Nanobody design against an HPt domain-containing protein from Bdellovibrionota

Target: MLILIFTRSTPISSLKNIPEELLPLIPGYLENRSKELLELRSLVSSNDLEGIKKIGHKLAGNAGSYGLPELGAIGAKLEESVIMDNINSLLNEYESLLKNYQEDISKL

Starting nanobody, numbered sequentially along the chain: QVQLQESGGGLVQAGGSLRLSCVASGRISPSSSWVWFRQAPGKERKFVAAIWGTTLIYAESVKGRFTISRDNAKNTVHLQMNSLKPEDTAVYYCHSVDFPDFKEYWGKGTQVTVSS

Computed backbone of the complex, before any changes:
Amino acid sequence: MLILIFTRSTPISSLKNIPEELLPLIPGYLENRSKELLELRSLVSSNDLEGIKKIGHKLAGNAGSYGLPELGAIGAKLEESVIMDNINSLLNEYESLLKNYQEDISKL
Amino acid sequence: QVQLQESGGGLVQAGGSLRLSCVASGRISPSSSWVWFRQAPGKERKFVAAIWGTTLIYAESVKGRFTISRDNAKNTVHLQMNSLKPEDTAVYYCHSVDFPDFKEYWGKGTQVTVSS
């Protein structure tokens, strides 16, 4: 017997700022951010600061539009960063945010 | 390499209309999503409208005034903007995600200016 969950209409806090109309697009947006995280780690391995800055700029410019301002803030910090230890810390935060968003999406 | 180009922006008086186009230079799947965003001076980019398959999505501020449409044969998405207000003044950007490989593309933007 399946367990029914009553609270589907209750907003999940990490997704609270997403316009309800955009929710169907969020899984695809997050999948692209997961691919982008892998690209960023590769750019760190090759010391490609310009590549990291370009991805950071794009992320800073669009994540808030999808209702994910914390991810946008990481993008802004990546755009300004020149020290690889700081960049690696930001990528760990990025990974943690993505895991949280993916987990919260799965509860919808 | 697929590229997006917006066109159709310009200067218009309040109450007027404009039709924006976003043209892809190569084939994009019919299942792809297309999103219009806009960015007013000194503000963050905001969602305007999207089309994904047969689903049409509008920001509350533009419902009833703007219409998004798609011409798959021409790899083009349009934004028909009616009853324009000065608050609609912004650079308009299109964004597309081409499924199933999740390649994504941004246009460079087109300026819309609505004078009172």
């Amino acid at each position: 017997m399946l367990i029914l969950i009553f609270t589907r209409s209750t907003p999940i806090s990490s997704l609270k700022n997403i316009p309800e109309e955009l929710l169907p697009l969020i899984p695809g947006y997050l999948e692209n951010r997961s691919k982008e995280l892998l690209e960023l780690r590769s750019l760190v391995s090759s010391n490609d600061l310009e590549g990291i800055k370009k991805i950071g700029h794009k992320l800073a410019g669009n994540a808030g539009s999808y209702g994910l301002p914390e991810l946008g803030a990481i993008g802004a910090k990546l755009e300004e960063s020149v020290i690889m230890d700081n960049i690696n810390s930001l990528l760990n935060e990025y990974e943690s945010l993505l895991k949280n968003y993916q987990e919260d999406i799965s509860k919808l | 390499q697929v590229q997006l180009q917006e066109s159709g922006g310009g200067l218009v008086q309040a109450g007027g209309s404009l039709r924006l186009s976003c043209v892809a230079s190569g084939r994009i799947s019919p299942s792809s999503s297309w999103v219009w965003f806009r960015q007013a001076p000194g503000k963050e980019r905001k969602f305007v409208a999207a089309i994904w398959g047969t689903t049409l999505i509008y920001a509350e501020s533009v419902k009833g005034r703007f219409t998004i449409s798609r011409d798959n044969a021409k790899n083009t998405v349009h934004l028909q903007m009616n009853s324009l207000k000065p608050e609609d003044t912004a650079v308009y950007y299109c964004h597309s995600v081409d499924f199933p490989d999740f390649k994504e593309y941004w246009g460079k933007g087109t300026q819309v200016t609505v004078s009172s």

All structures and binding effects described here are computed, not measured.

1. Q: Is swapping the starting design for the Y58R, F102T variant predicted to improve our hit?

A: No, it's a lateral change. In CDR3, F102 lies against target G28 and E31, its backbone hydrogen-bonded to target N32. Threonine trades these contacts for a hydrogen bond to target K35, while binder F99 takes up G28, perhaps compensating. CDR2 position 58 only grazes target E21 either way. The start remains the running best.

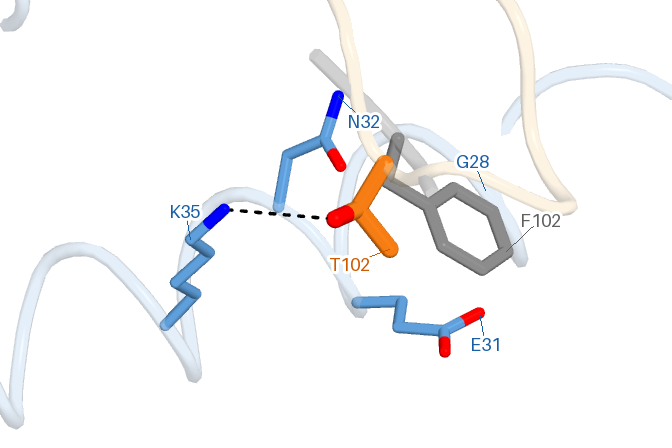
F102T, with the old side chain gray, the new one orange, and target G28, E31, N32 and K35 blue. Only one of the repeated predictions is pictured each time, with dashes for its possible hydrogen bonds; some don't hold up in repeat predictions, and the text doesn't count them.

2. Q: Would V97T with E104V leave the modelled binding any different from the running best?

A: Yes, weaker. No reliable pose emerges. In CDR3, V97 only brushes target N32, but E104 forms a salt bridge with target R33. Valine cannot pair with that charge, a plausible cost, though the two changes are not separated.

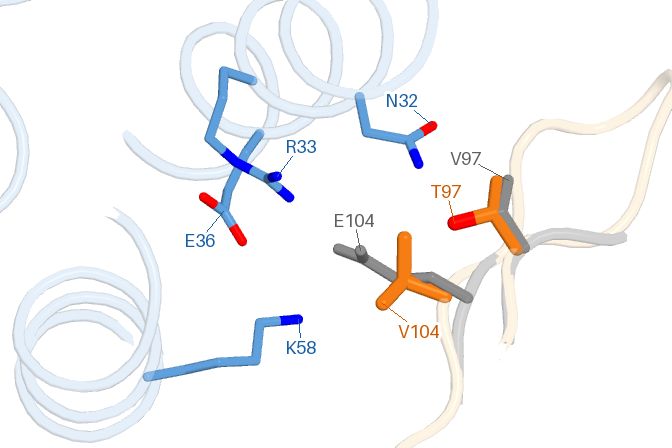
E104V and V97T laid onto the earlier pose, near target N32, R33, E36 and K58.

3. Q: Does the Y58F, F102Y variant lose predicted affinity?

A: No, affinity is preserved. Tyrosine keeps an aromatic ring at 102 and reproduces the contacts with target G28, E31 and N32. F58 loses an already faint touch on target E21. Neither change is kept.

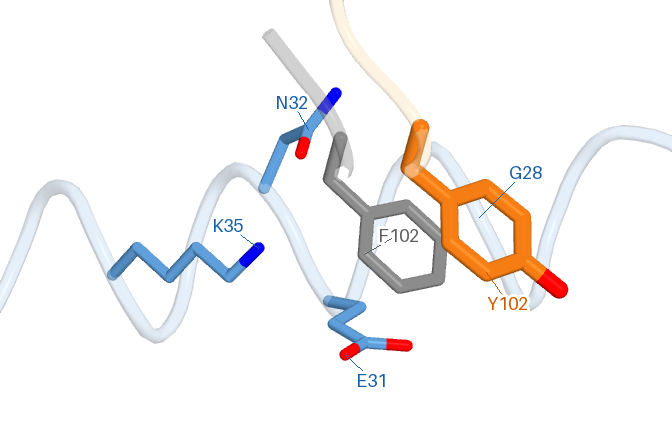
F102Y beside target G28, E31, N32 and K35.

4. Q: How would H95L with F102L change predicted engagement with the target?

A: It weakens engagement. The binder's placement becomes uncertain. H95, at the base of CDR3, both rests against target Y66 and hydrogen-bonds to it. Leucine cannot make that bond, which may matter more than losing the ring at 102.

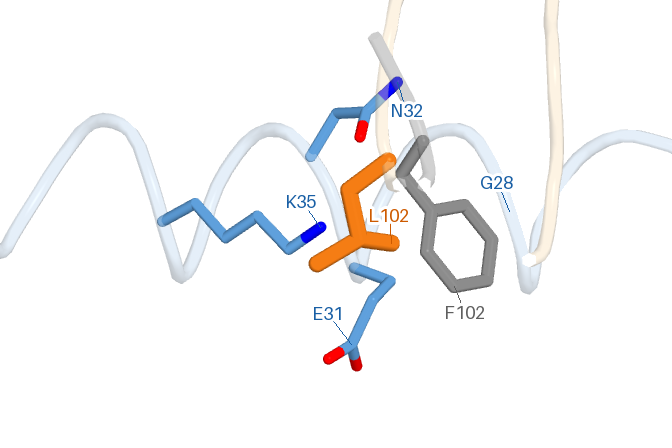
F102L laid onto the earlier pose, near target G28, E31, N32 and K35.

5. Q: Would the S33L, H95K variant be a predicted improvement on the running best?

A: No, a setback. Again there is no dependable pose. Lysine can donate hydrogen bonds, but its flexible, charged chain may substitute poorly for histidine's ring against target Y66. Leucine also adds bulk in CDR1, where S33 just reaches target L25.

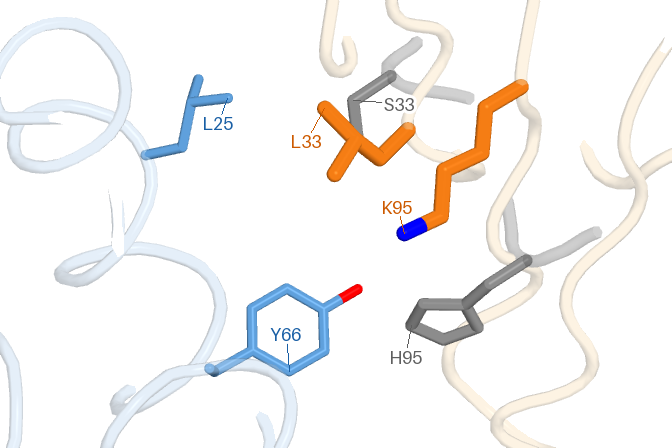
S33L and H95K with target L25 and Y66.

6. Q: Would S33R, V35F, I57L and Y58S together alter the computed binding?

A: Yes, the variant binds more weakly. Its pose is unresolved. CDR1 residues S33 and V35 sit at the edge of target L25, so larger replacements might crowd it. The CDR2 changes could also disturb I57's contact with target E21.

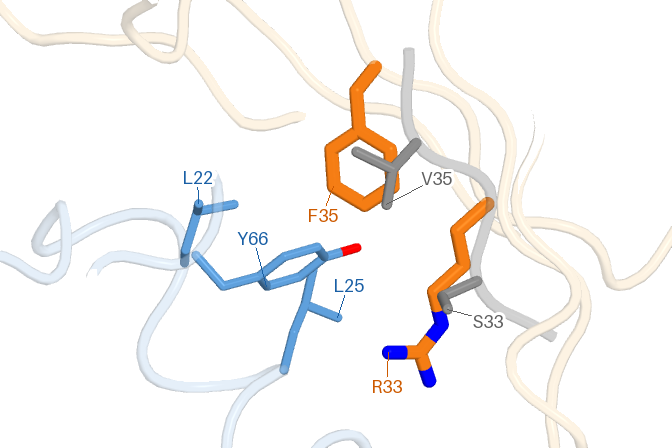
V35F and S33R with target L22, L25 and Y66.

7. Q: Is the I57Y, F102G variant expected to lose affinity?

A: No, it gains affinity. Y57 lies against target P24, whereas isoleucine met target E21, and aromatic rings often sit well on proline. Glycine gives up F102's contacts, but binder F99 now covers target G28, the P100 backbone bonds to target K35, and framework F47 reaches E21. Glycine may let the loop resettle, though either change could supply the gain. This becomes the running best.

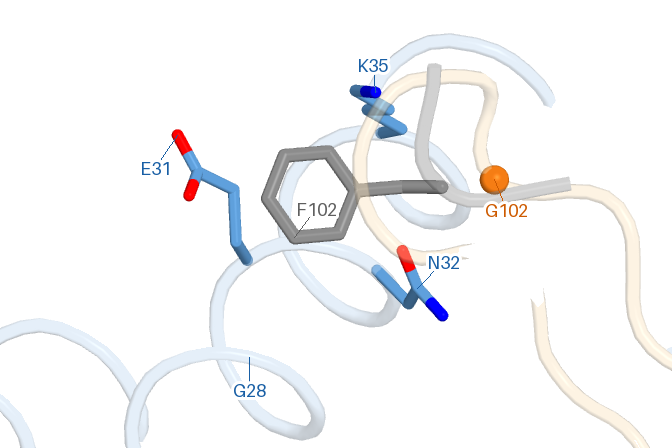
F102G near target G28, E31, N32 and K35.

8. Q: How would V35N, Y57V, Y58H and F99L affect modelled engagement?

A: They weaken it. No convincing pose is found. The variant removes the binder's rings from target P24 and G28, and puts a polar asparagine near target Y66. Any of these could contribute.

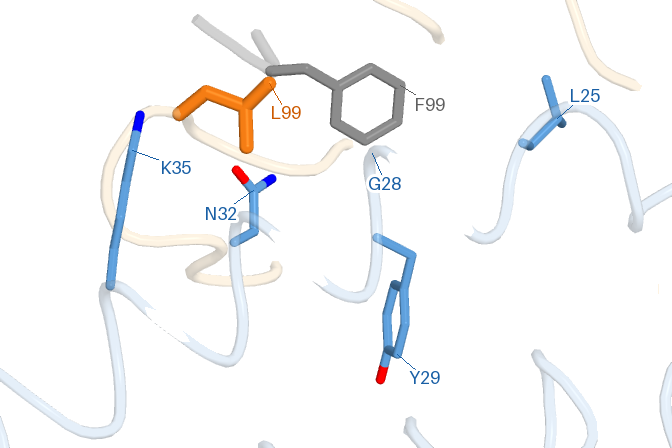
F99L laid onto the earlier pose, near target L25, G28, Y29, N32 and K35.

9. Q: Would adopting V35F, Y57N, H95Y and D101E improve our hit in the predictions?

A: No, a setback. The complex cannot be modelled with confidence. Larger rings at 35 and 95 may crowd target Y66, while asparagine offers target P24 less surface than Y57 does. D101 has little contact to lose.

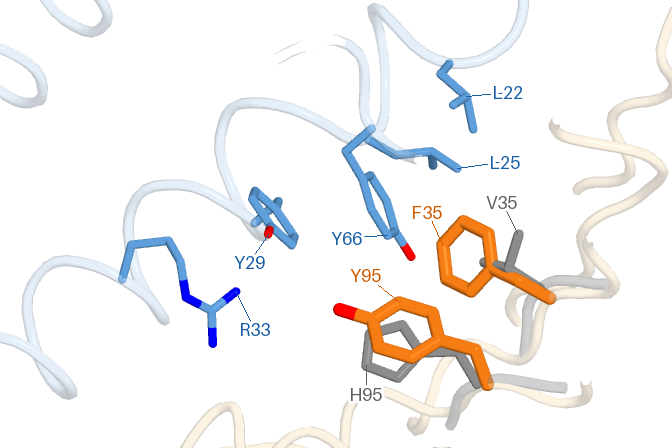
V35F and H95Y laid onto the earlier pose, near target L22, L25, Y29, R33 and Y66.

10. Q: Is the Y57V, D98I, G102Y, E104S variant predicted to bind differently from the running best?

A: Yes, far more weakly. It has no trustworthy pose. Both the ring on target P24 and the charge paired with target R33 are removed. Tyrosine at 102 is tolerated in variant 3, so those losses are likelier suspects, although the surrounding sequence now differs.

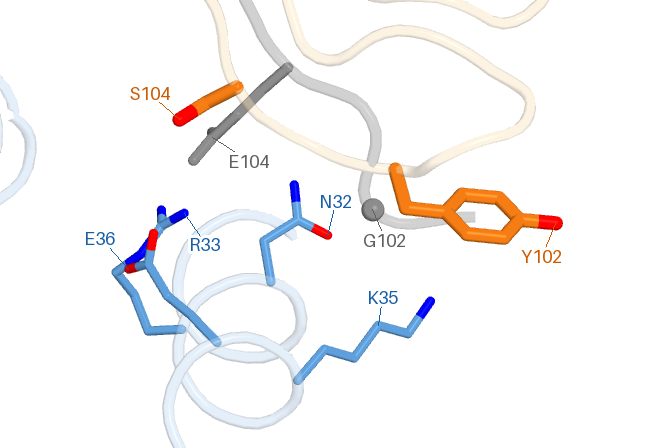
G102Y and E104S laid onto the earlier pose, near target N32, R33, K35 and E36.

11. Q: Does the V97F, P100K variant lose computed affinity?

A: No, it gains a great deal. Where V97 hardly reaches the target, F97 nestles among target L25, G28, Y29 and Y66. Glycine's lack of a side chain leaves room on the helix, and the ring probably fills it. K100 only skims target K35 here, so the contacts point to F97, without isolating it. Both changes enter the running best.

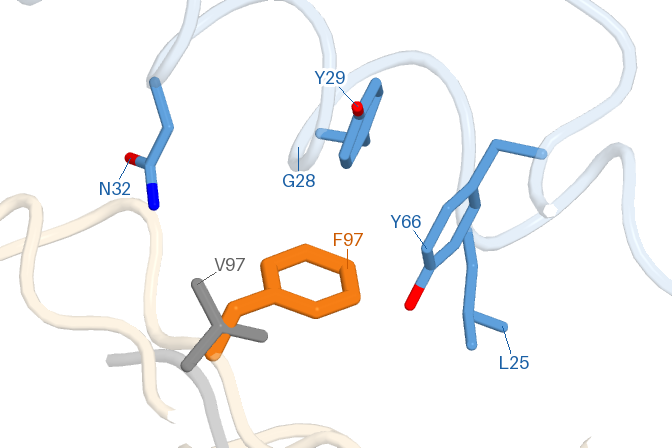
V97F among target L25, G28, Y29, N32 and Y66.

12. Q: How would W52K, D98N, F99S and K103T change the predicted engagement?

A: They strengthen it. In CDR2, K52 retains tryptophan's contact with target L25 and adds a hydrogen bond to the target P24 backbone. T103 gains a backbone bond to target N32, which N98 still only brushes. S99 keeps phenylalanine's contacts with target G28, E31 and K35, so a ring seems unnecessary there. The added bonds may explain the gain, and all four changes are carried forward.

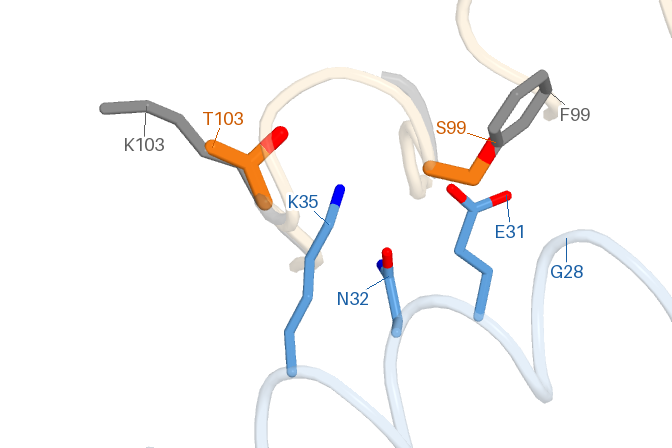
F99S and K103T with target G28, E31, N32 and K35.

13. Q: Would swapping the running best for the N98L, G102E variant be a predicted step up?

A: No, a setback. E102 leans on target K35 without forming a salt bridge, and L98 stays peripheral. Binder S99 gains a hydrogen bond to target E31, but T103 loses its bond to target N32, suggesting a less favorable loop shape.

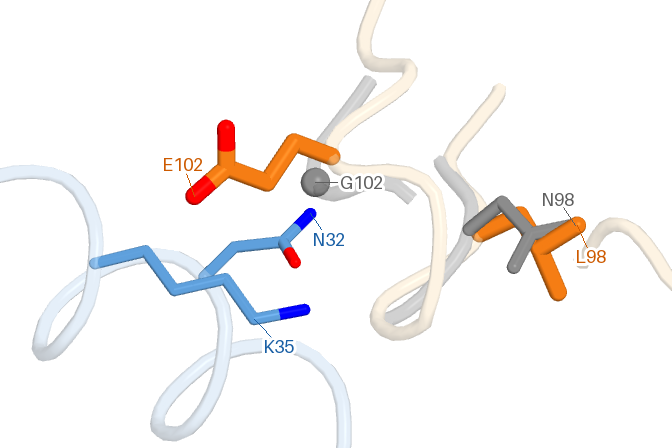
G102E and N98L near target N32 and K35.

14. Q: Would Y57F, F97H, D101S and G102S make any difference to modelled binding?

A: Yes, it becomes weaker. H97 touches target Y29 and hydrogen-bonds to target Y66, but abandons target L25 and G28. F57 keeps its predecessor's contacts, S101 drifts clear, and S102 bonds to target K35. The new polar contacts apparently fail to repay the lost nonpolar packing.

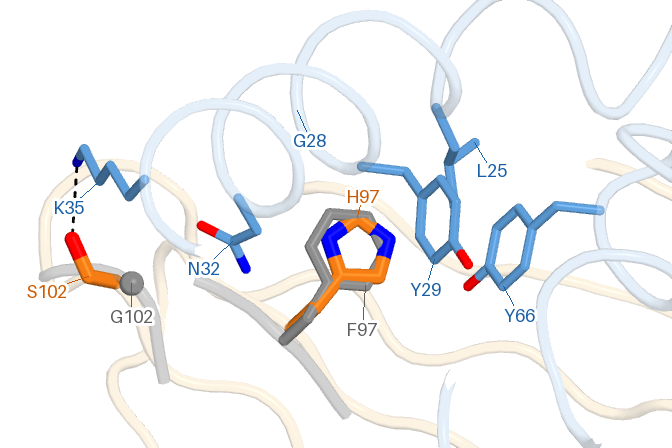
F97H and G102S with target L25, G28, Y29, N32, K35 and Y66.

15. Q: Does the P30S, K52Q, S99G, T103S variant give up predicted affinity?

A: No, affinity is preserved. G99 and S103 keep their bonds to target K35 and N32, which use the binder's backbone. Q52 still meets target L25 but drops the bond to target P24, suggesting that bond is dispensable. Position 30 stays off the interface. The running best stands.

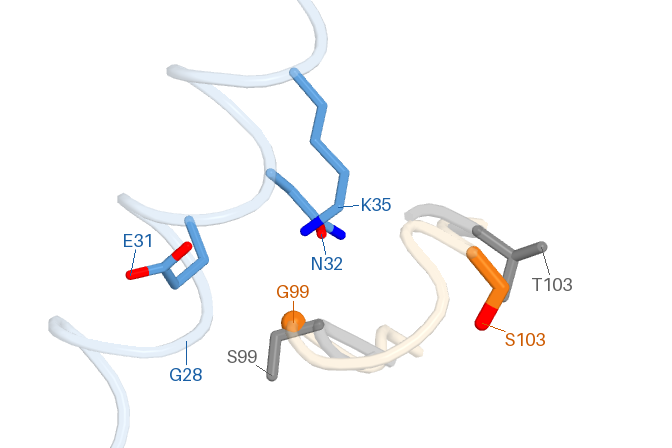
S99G and T103S near target G28, E31, N32 and K35.

16. Q: What would S33A with D101L do to computed engagement?

A: It leaves engagement essentially unchanged. Both positions remain marginal, 33 beside target L25 and 101 beside target K35. Binder A50 and F97 lose contact with L25, and K52 loses its hydrogen bond, so the contacts do not explain the tie. Neither change is kept.

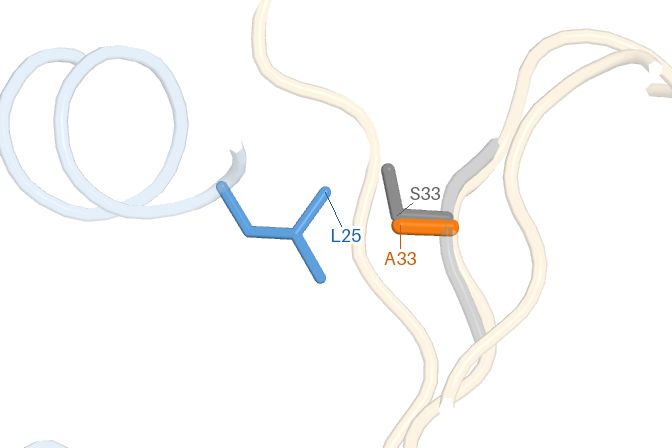
S33A beside target L25.

17. Q: Is the F97Y, K100E variant expected to improve our hit?

A: No, it's a lateral change. Y97 preserves phenylalanine's packing and adds a hydrogen bond to the target L25 backbone. E100 loses the backbone bond that K100 now makes to target K35, and forms no salt bridge. The effects may cancel, or both may be small. The running best stays.

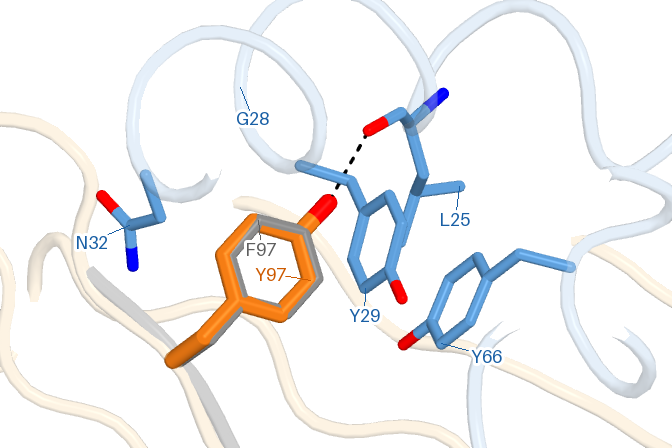
F97Y among target L25, G28, Y29, N32 and Y66.

The best design overall is variant 12, which carries W52K, I57Y, V97F, D98N, F99S, P100K, F102G and K103T. It is predicted to bind far better than the start, with a confidently modelled interface.

Final nanobody: QVQLQESGGGLVQAGGSLRLSCVASGRISPSSSWVWFRQAPGKERKFVAAIKGTTLYYAESVKGRFTISRDNAKNTVHLQMNSLKPEDTAVYYCHSFNSKDGTEYWGKGTQVTVSS

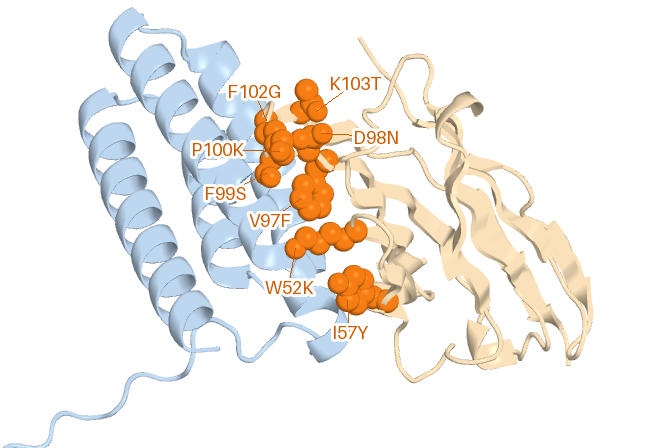
The final complex, with the target pale blue, the binder pale orange, and side chains that differ from the start as orange spheres.

What does this target want? The predictions favor phenylalanine or tyrosine at binder position 97, against target L25, G28, Y29 and Y66. They favor keeping H95 on target Y66, E104 paired with target R33, and an aromatic ring at 57 over target P24 and L25. Position 52 needs no ring, since lysine or glutamine also reaches L25. Small residues suit 99, 102 and 103, in a loop whose backbone bonds to target N32 and K35.

The binder's framework supplies the rest, though it is never varied: F37, R45 and W106 cover target N62, S65 and Y66, and F47 covers target P19, E21 and L22.

The predictions argue against replacing H95 or E104, adding bulk at 33 or 35, shrinking Y57, or putting histidine at 97. Each warning comes from variants with several changes, so each remains an inference.